# Substitutions in a nanobody against Helicobacter RimM

The starting design was a 125-residue nanobody modelled against the ribosome maturation factor RimM from an unclassified Helicobacter.

Target sequence: MLLVLRLGASVGVKGLMRFTLISDFPEFLKVGRVLYSKTLKSFEIAYISLEKSHIGFKDVNSLESAKLLTNTELFASEDESKKELLLKEDEYFYDDVVGLSVIEDSKVLGKVVDIQRINTTDYLHVKTPEGKIFLLPYIDRFVLKIDLESKSLFSIDALYLLP

Starting nanobody: DVQLVESGGGSVQAGGSLRLSCAASGKTSSIYSMGWFRQAPGKEREGVAAGSRRSGSTYYADSVKGRFTVSLDNAENTVYLQMNSLKPEDTALYYCAASRYISKRRGVFENFDYWGQGTQVTVSS

Here is the predicted structure of the unmutated complex.
Amino acid sequence: MLLVLRLGASVGVKGLMRFTLISDFPEFLKVGRVLYSKTLKSFEIAYISLEKSHIGFKDVNSLESAKLLTNTELFASEDESKKELLLKEDEYFYDDVVGLSVIEDSKVLGKVVDIQRINTTDYLHVKTPEGKIFLLPYIDRFVLKIDLESKSLFSIDALYLLP
Amino acid sequence: DVQLVESGGGSVQAGGSLRLSCAASGKTSSIYSMGWFRQAPGKEREGVAAGSRRSGSTYYADSVKGRFTVSLDNAENTVYLQMNSLKPEDTALYYCAASRYISKRRGVFENFDYWGQGTQVTVSS
Repeated sequence: MLLVLRLGASVGVKGLMRFTLISDFPEFLKVGRVLYSKTLKSFEIAYISLEKSHIGFKDVNSLESAKLLTNTELFASEDESKKELLLKEDEYFYDDVVGLSVIEDSKVLGKVVDIQRINTTDYLHVKTPEGKIFLLPYIDRFVLKIDLESKSLFSIDALYLLP
Repeated sequence: DVQLVESGGGSVQAGGSLRLSCAASGKTSSIYSMGWFRQAPGKEREGVAAGSRRSGSTYYADSVKGRFTVSLDNAENTVYLQMNSLKPEDTALYYCAASRYISKRRGVFENFDYWGQGTQVTVSS
């Protein structure tokens, strides 16, 4: 179990509370995530604002119930934290991926001009130097890594997808 | 950041229709997708319908396919949920959500980082 935050004073009358962030991984704090006290009581996040340092929990809906939680330390599952960290490594803002050069074996295959989600997979629309468009699935089978500093996406086996 | 405000909830008899609206404000240009979730008392929050702002692609939970239609108005930064042939099982608090991310490993209804406060839909038999 990993210490994530400490609850502070209640905010308003609807059960919101201030918190102090302790974890170096604030992105774990999302609506639907479950945190635990030292006594293993569970708290499901129903509202979170990192900007305001405010948090609210399912079934903690009153000033009275929120006040009982002041100074409570909350912990995250180590396994769930590791899983989320791995998922975050492959997450990018849409705007940061459009415009990347697609490179395979030192050859530029084209630039990402758009992204379309088809079924459960994001497909990159890659415009070749000749002006044709092919779809590159954003999955491990075809995408090795993204390097935002060099504005590059490194692919594998994408030559078989060329028109 | 982004703020989401739902409207259009209410009470209706089984077989009826409702249309939910969700207006986004703030830094809306960063939004890649928008969607609808619901949570009935005592149940987990579940994805209902989602749409991509860029491609117009839409996705539905199996329980609502053919009855619900999600649509997006990018000019107004608004997502709609048209709910037809409503059943008592559709009774829930309905939330609007938005995402800025693409991902290799998350599903269509995962990784939404902006949430509305919800609007109640009640379907009586």

Numbering is sequential along each chain, not by an antibody scheme. CDR3 made most of the contacts: its R100 and I102 formed backbone hydrogen bonds with target Y94 and Y92, while its K104, R105 and R106 met acidic side chains. Y32 in CDR1 lay against target Y94, I115 and D122, and CDR2 ran beside target Q116 to N119. All structures and outcomes here were computed, and none was measured in an experiment.

## K to T at position 104

Binder K104 lay against target Y138, I139 and V143, formed salt bridges with D90 and D140, and hydrogen-bonded to the V143 backbone. Substituting T was computed to be strongly unfavorable. The candidate could not be placed reliably on the target, probably because a short, neutral side chain could neither reach these partners nor balance their charge.

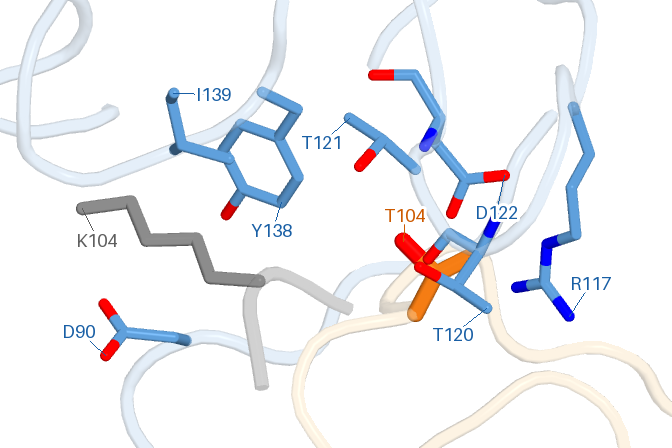
K to T at position 104, with the old side chain gray, the new one orange, and target residues including D90, Y138 and I139 blue. Dashes in these pictures mark polar contacts in a single prediction; a bond that most other predictions lack is treated as absent in the text.

## S to I at position 103

Binder S103, which hydrogen-bonded through its backbone to target D122, was changed to I. The candidate came out far behind in the prediction. No dependable pose emerged, and the bulky, branched side chain may have crowded the loop where it approached D122.

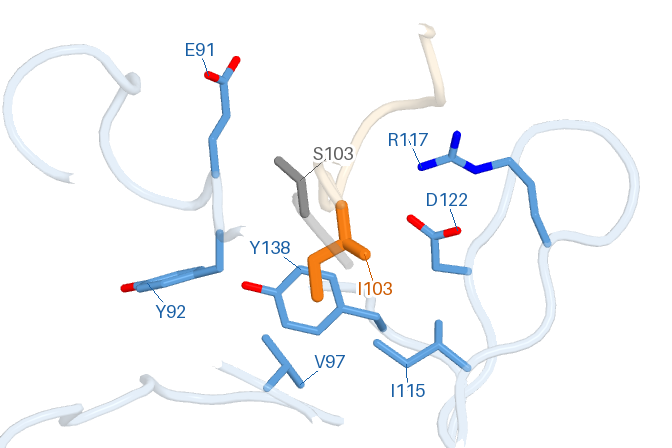
S to I at position 103, near target R117, D122 and Y138.

## S to K at position 103 and N to H at position 111

This pair of substitutions altered binder S103, with its backbone bond to target D122, and binder N111, which hydrogen-bonded to target K30 and E91. The predicted effect was strongly negative, and the binding geometry was uncertain. Limited room at position 103 would fit both candidates tried there, but neither substitution was isolated.

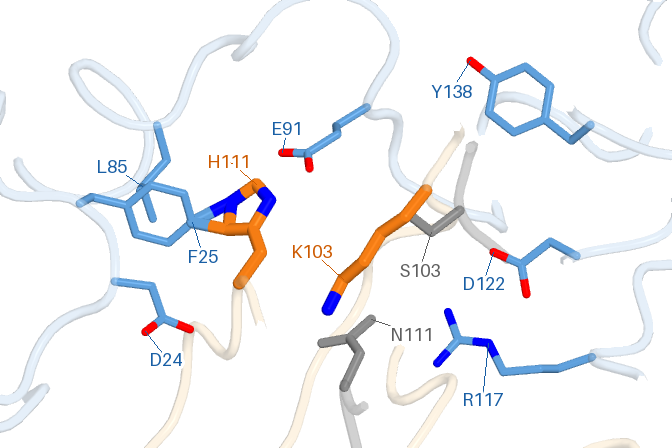
S to K at position 103 and N to H at position 111, with target F25, E91 and D122.

## S to L at position 30

In CDR1, binder S30 only grazed target D95. With L there, the candidate came out behind the starting design in the prediction. L30 rested on target F25 and F93, and the nanobody shifted, gaining polar contacts while its Y32 stopped packing against target I115 and D122. The new hydrophobic contact may have drawn it out of a better arrangement.

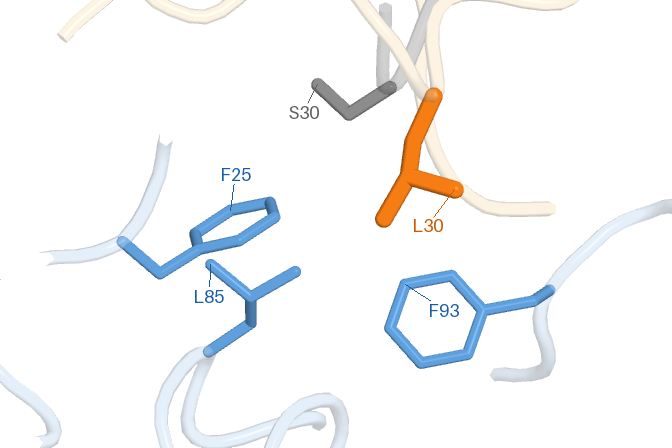
S to L at position 30, beside target F25, L85 and F93.

## R to K at position 105 and R to H at position 106

Binder R105 formed salt bridges with target D90 and D140, binder R106 did so with target E84 and E91, and both touched target L87. Replacing them with K and H was computed to be highly unfavorable. No trustworthy pose remained. Weaker pairing with the acidic surface was a possible cause, although the two substitutions could not be separated.

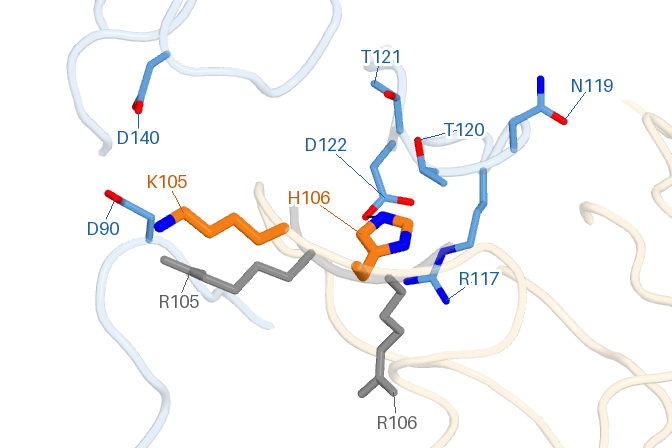
R to K at position 105 and R to H at position 106, with target D90, D122 and D140.

## R to E at position 106

Besides pairing with target E84 and E91, binder R106 sat near the like charge of target K30. Reversing its charge with E had a large negative predicted effect and left the nanobody without a reliable placement. Repulsion from the two glutamates probably outweighed any attraction to K30.

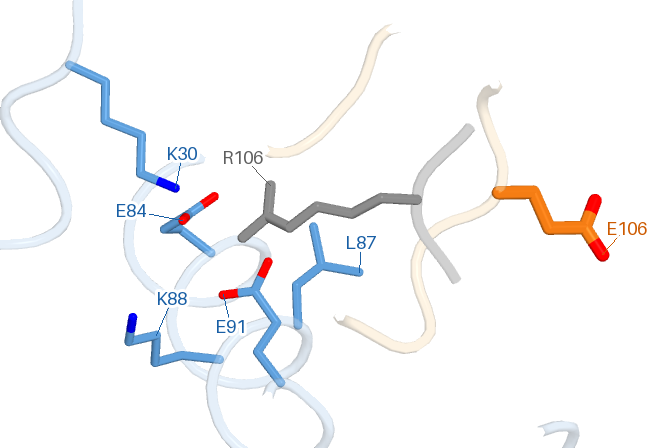
R to E at position 106, among target K30, E84 and E91.

## S to I at position 55

In CDR2, binder S55 rested against target Q116. Substituting I was computed to be favorable, and this candidate replaced the start as the working design. I55 touched the same residue, so the contacts alone did not explain the gain; a larger side chain may have covered Q116 more fully.

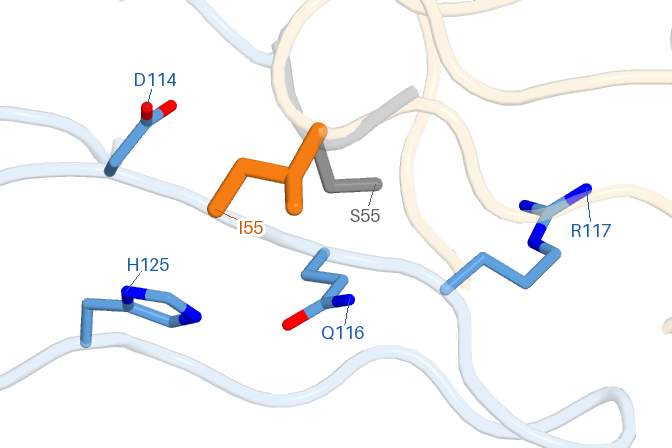
S to I at position 55, near target D114, Q116 and H125.

## R to N at position 54

In the working design, binder R54 lay against target Y94 and D114 and formed a salt bridge with the latter. The candidate with N came out ahead in the prediction and was carried forward. N54 hydrogen-bonded to target D114 and the I115 backbone and touched Q116, while binder R53 took up contact with target Y94. A short amide seemed to suit this strand better than a long, charged side chain.

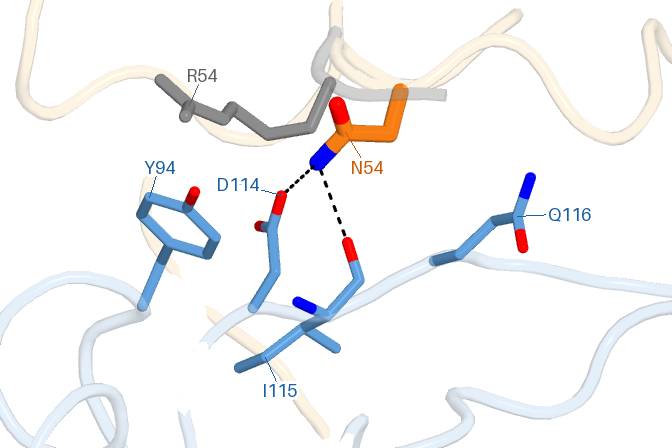
R to N at position 54, with target Y94, D114, I115 and Q116.

## Y to I at position 101

Binder Y101, whose ring lay against target E91 and F93, was replaced by I. The predicted effect was negative. I101 kept both neighbors and added target L87, but the pose shifted and hydrogen bonds rearranged elsewhere. The branched side chain probably seated the loop less well than the flat, hydroxyl-bearing ring.

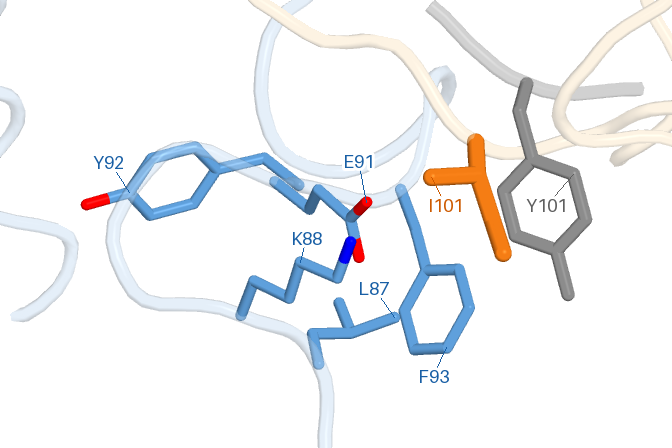
Y to I at position 101, beside target L87, E91 and F93.

## S to W at position 29 and I to Q at position 55

Binder S29 had only a glancing contact with target D95, as binder I55 by then had with target Q116. Together, the substitutions to W and Q had a positive predicted effect, and both entered the working design. W29 merely brushed target Y94 and D95, and Q55 stayed at the fringe of target Q116. Binder S57 gained a backbone-to-backbone hydrogen bond with target R117, which may have helped, but neither substitution could be credited alone.

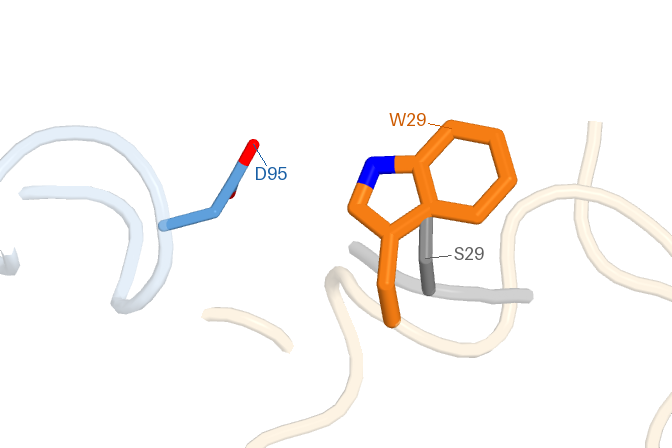
S to W at position 29, near target D95.

## R to G at position 106

Binder R106 still paired with target E84 and E91 and touched L87, close to the positive K30 and R33. With G in its place, the candidate came out about level in the prediction, and the working design kept R. G106 made no consistent contact, and binder N111 lost its hydrogen bond to target K30. The arginine's salt bridges may have been largely offset by repulsion, making their removal much cheaper than placing an acid there.

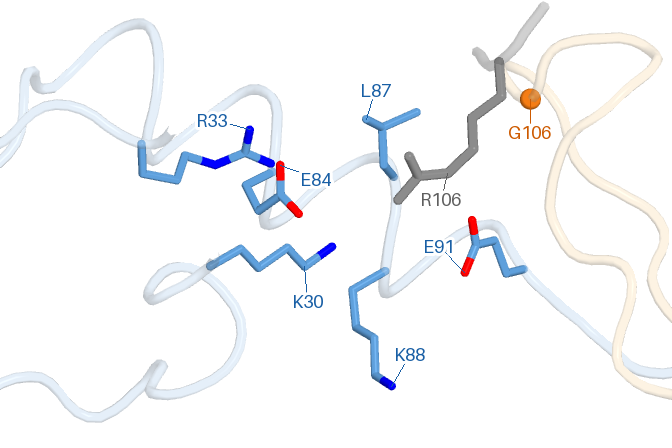
R to G at position 106, among target K30, R33, E84 and E91.

## N to K at position 54 and N to M at position 111

Binder N54 had hydrogen bonds with target D114, I115 and Q116, and binder N111 with target K30 and E91. Changing them to K and M was computed to be strongly unfavorable. In a shifted pose, K54 formed a salt bridge with target D114, M111 lay on target F25, and binder R53 left target Y94. Lost hydrogen bonds at either site could have been responsible.

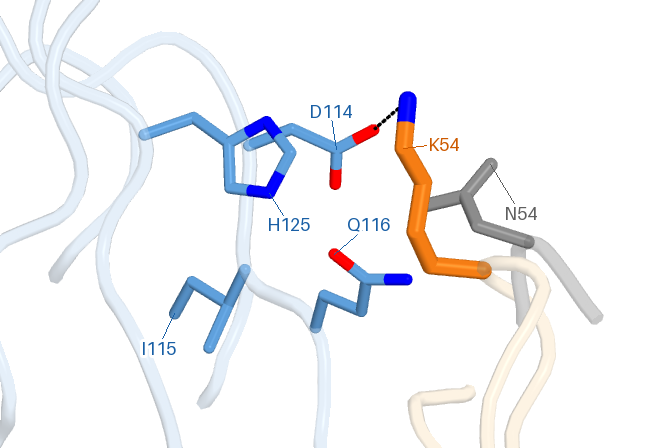
N to K at position 54, with target D114, I115 and Q116.

## Y to F at position 101 and R to S at position 106

Binder Y101 now hydrogen-bonded to target K88 as well as touching E91 and F93, and binder R106 retained its salt bridges to target E84 and E91. The candidate carrying F and S came out far behind in the prediction. F101 contacted target L87 and F93, S106 only skimmed target T120, and binder R105 lost its salt bridge to target D140. Several polar losses may have compounded one another.

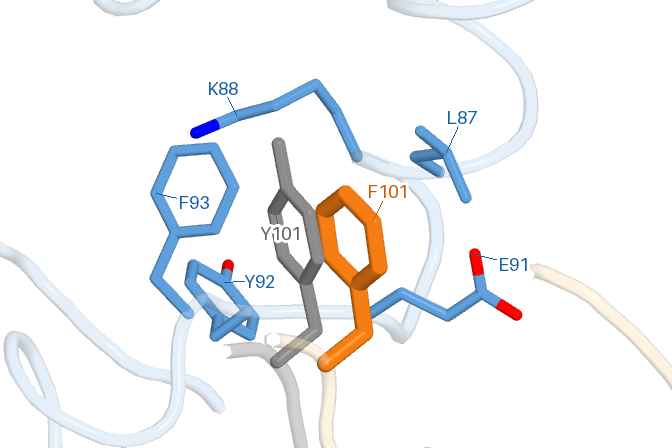
Y to F at position 101, near target L87, K88 and F93.

## Y to F at position 101 alone

This substitution removed only the hydroxyl of binder Y101, the residue bonded to target K88. The predicted effect was negative, though less so than with S106 alongside. F101 lay against target F25, L87, E91 and F93, the pose moved, and binder R106 lost its salt bridge to target E84. Since both F and I fell behind, the hydroxyl probably helped position the loop.

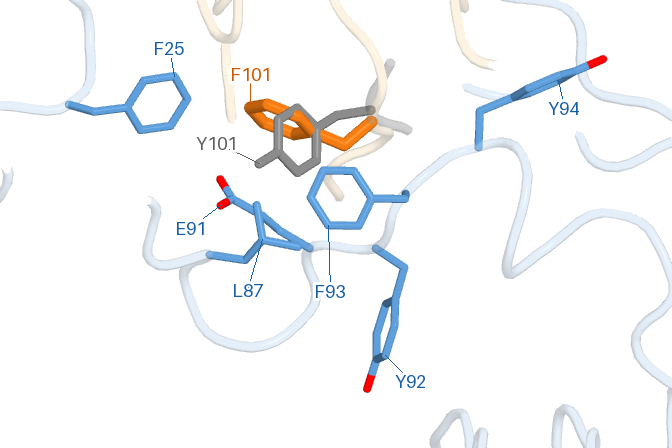
Y to F at position 101, with target F25, L87, E91 and F93.

## R to H at position 105

Binder R105 touched target L87 and formed salt bridges with D90 and D140. Substituting H was computed to be roughly neutral, and the working design kept R. H105 hydrogen-bonded to both aspartates and rested against D90, so keeping those partners apparently made up for losing the salt bridges.

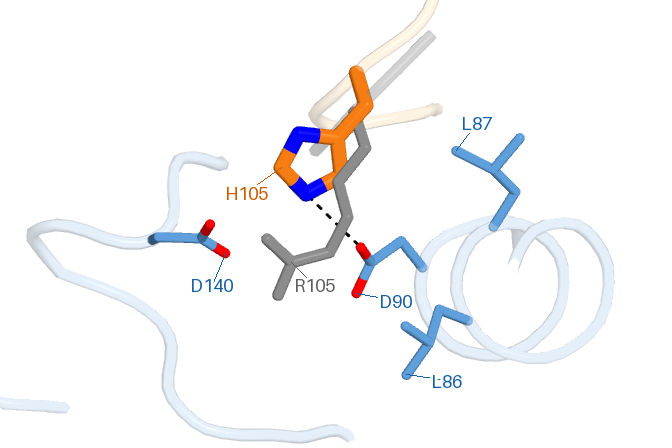
R to H at position 105, beside target L87, D90 and D140.

## The resulting design

The best design combined S to W at position 29, R to N at position 54 and S to Q at position 55, the last by way of I. It came out far ahead of the start in the prediction, with a confidently modelled interface and an unchanged CDR3 sequence.

Final nanobody: DVQLVESGGGSVQAGGSLRLSCAASGKTWSIYSMGWFRQAPGKEREGVAAGSRNQGSTYYADSVKGRFTVSLDNAENTVYLQMNSLKPEDTALYYCAASRYISKRRGVFENFDYWGQGTQVTVSS

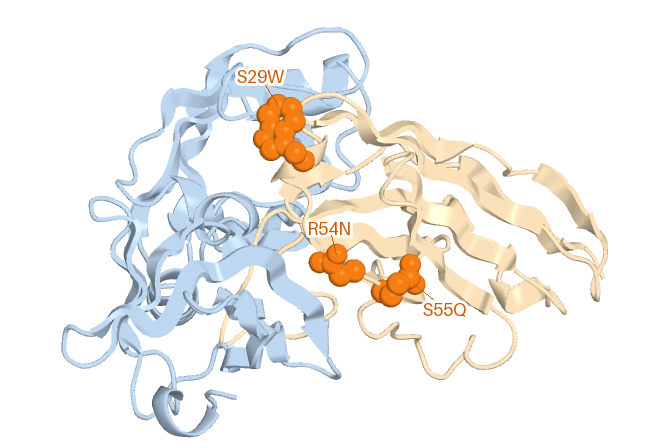
The final complex, with the target pale blue, the binder pale orange, and side chains that differ from the start as orange spheres.

## What the predictions favored against RimM

The predictions favored keeping the CDR3 core: a long, positive K104 reaching target D90 and D140, a small S103 beside target D122, and Y101 with both ring and hydroxyl. Binder Y32, R100 and I102 also carried much of the modelled interface, though they were never varied. Position 105 accepted R or H, both able to engage the target's aspartates, and position 106 tolerated G despite its salt bridges.

The predicted gains came from outside CDR3. Position 54 favored a short amide bonding to target D114 and the I115 backbone, while position 55 did well with I, or with Q when paired with W29.

The predictions argued against an acid at 106, bulk at 103, T at 104, L at 30 and loss of the tyrosine at 101. They also disfavored the paired substitutions involving position 106 or 111, although 111 was never varied alone. Every candidate that settled into a shifted pose fell behind, even with new hydrophobic contacts, so the predictions favored refining the existing fit.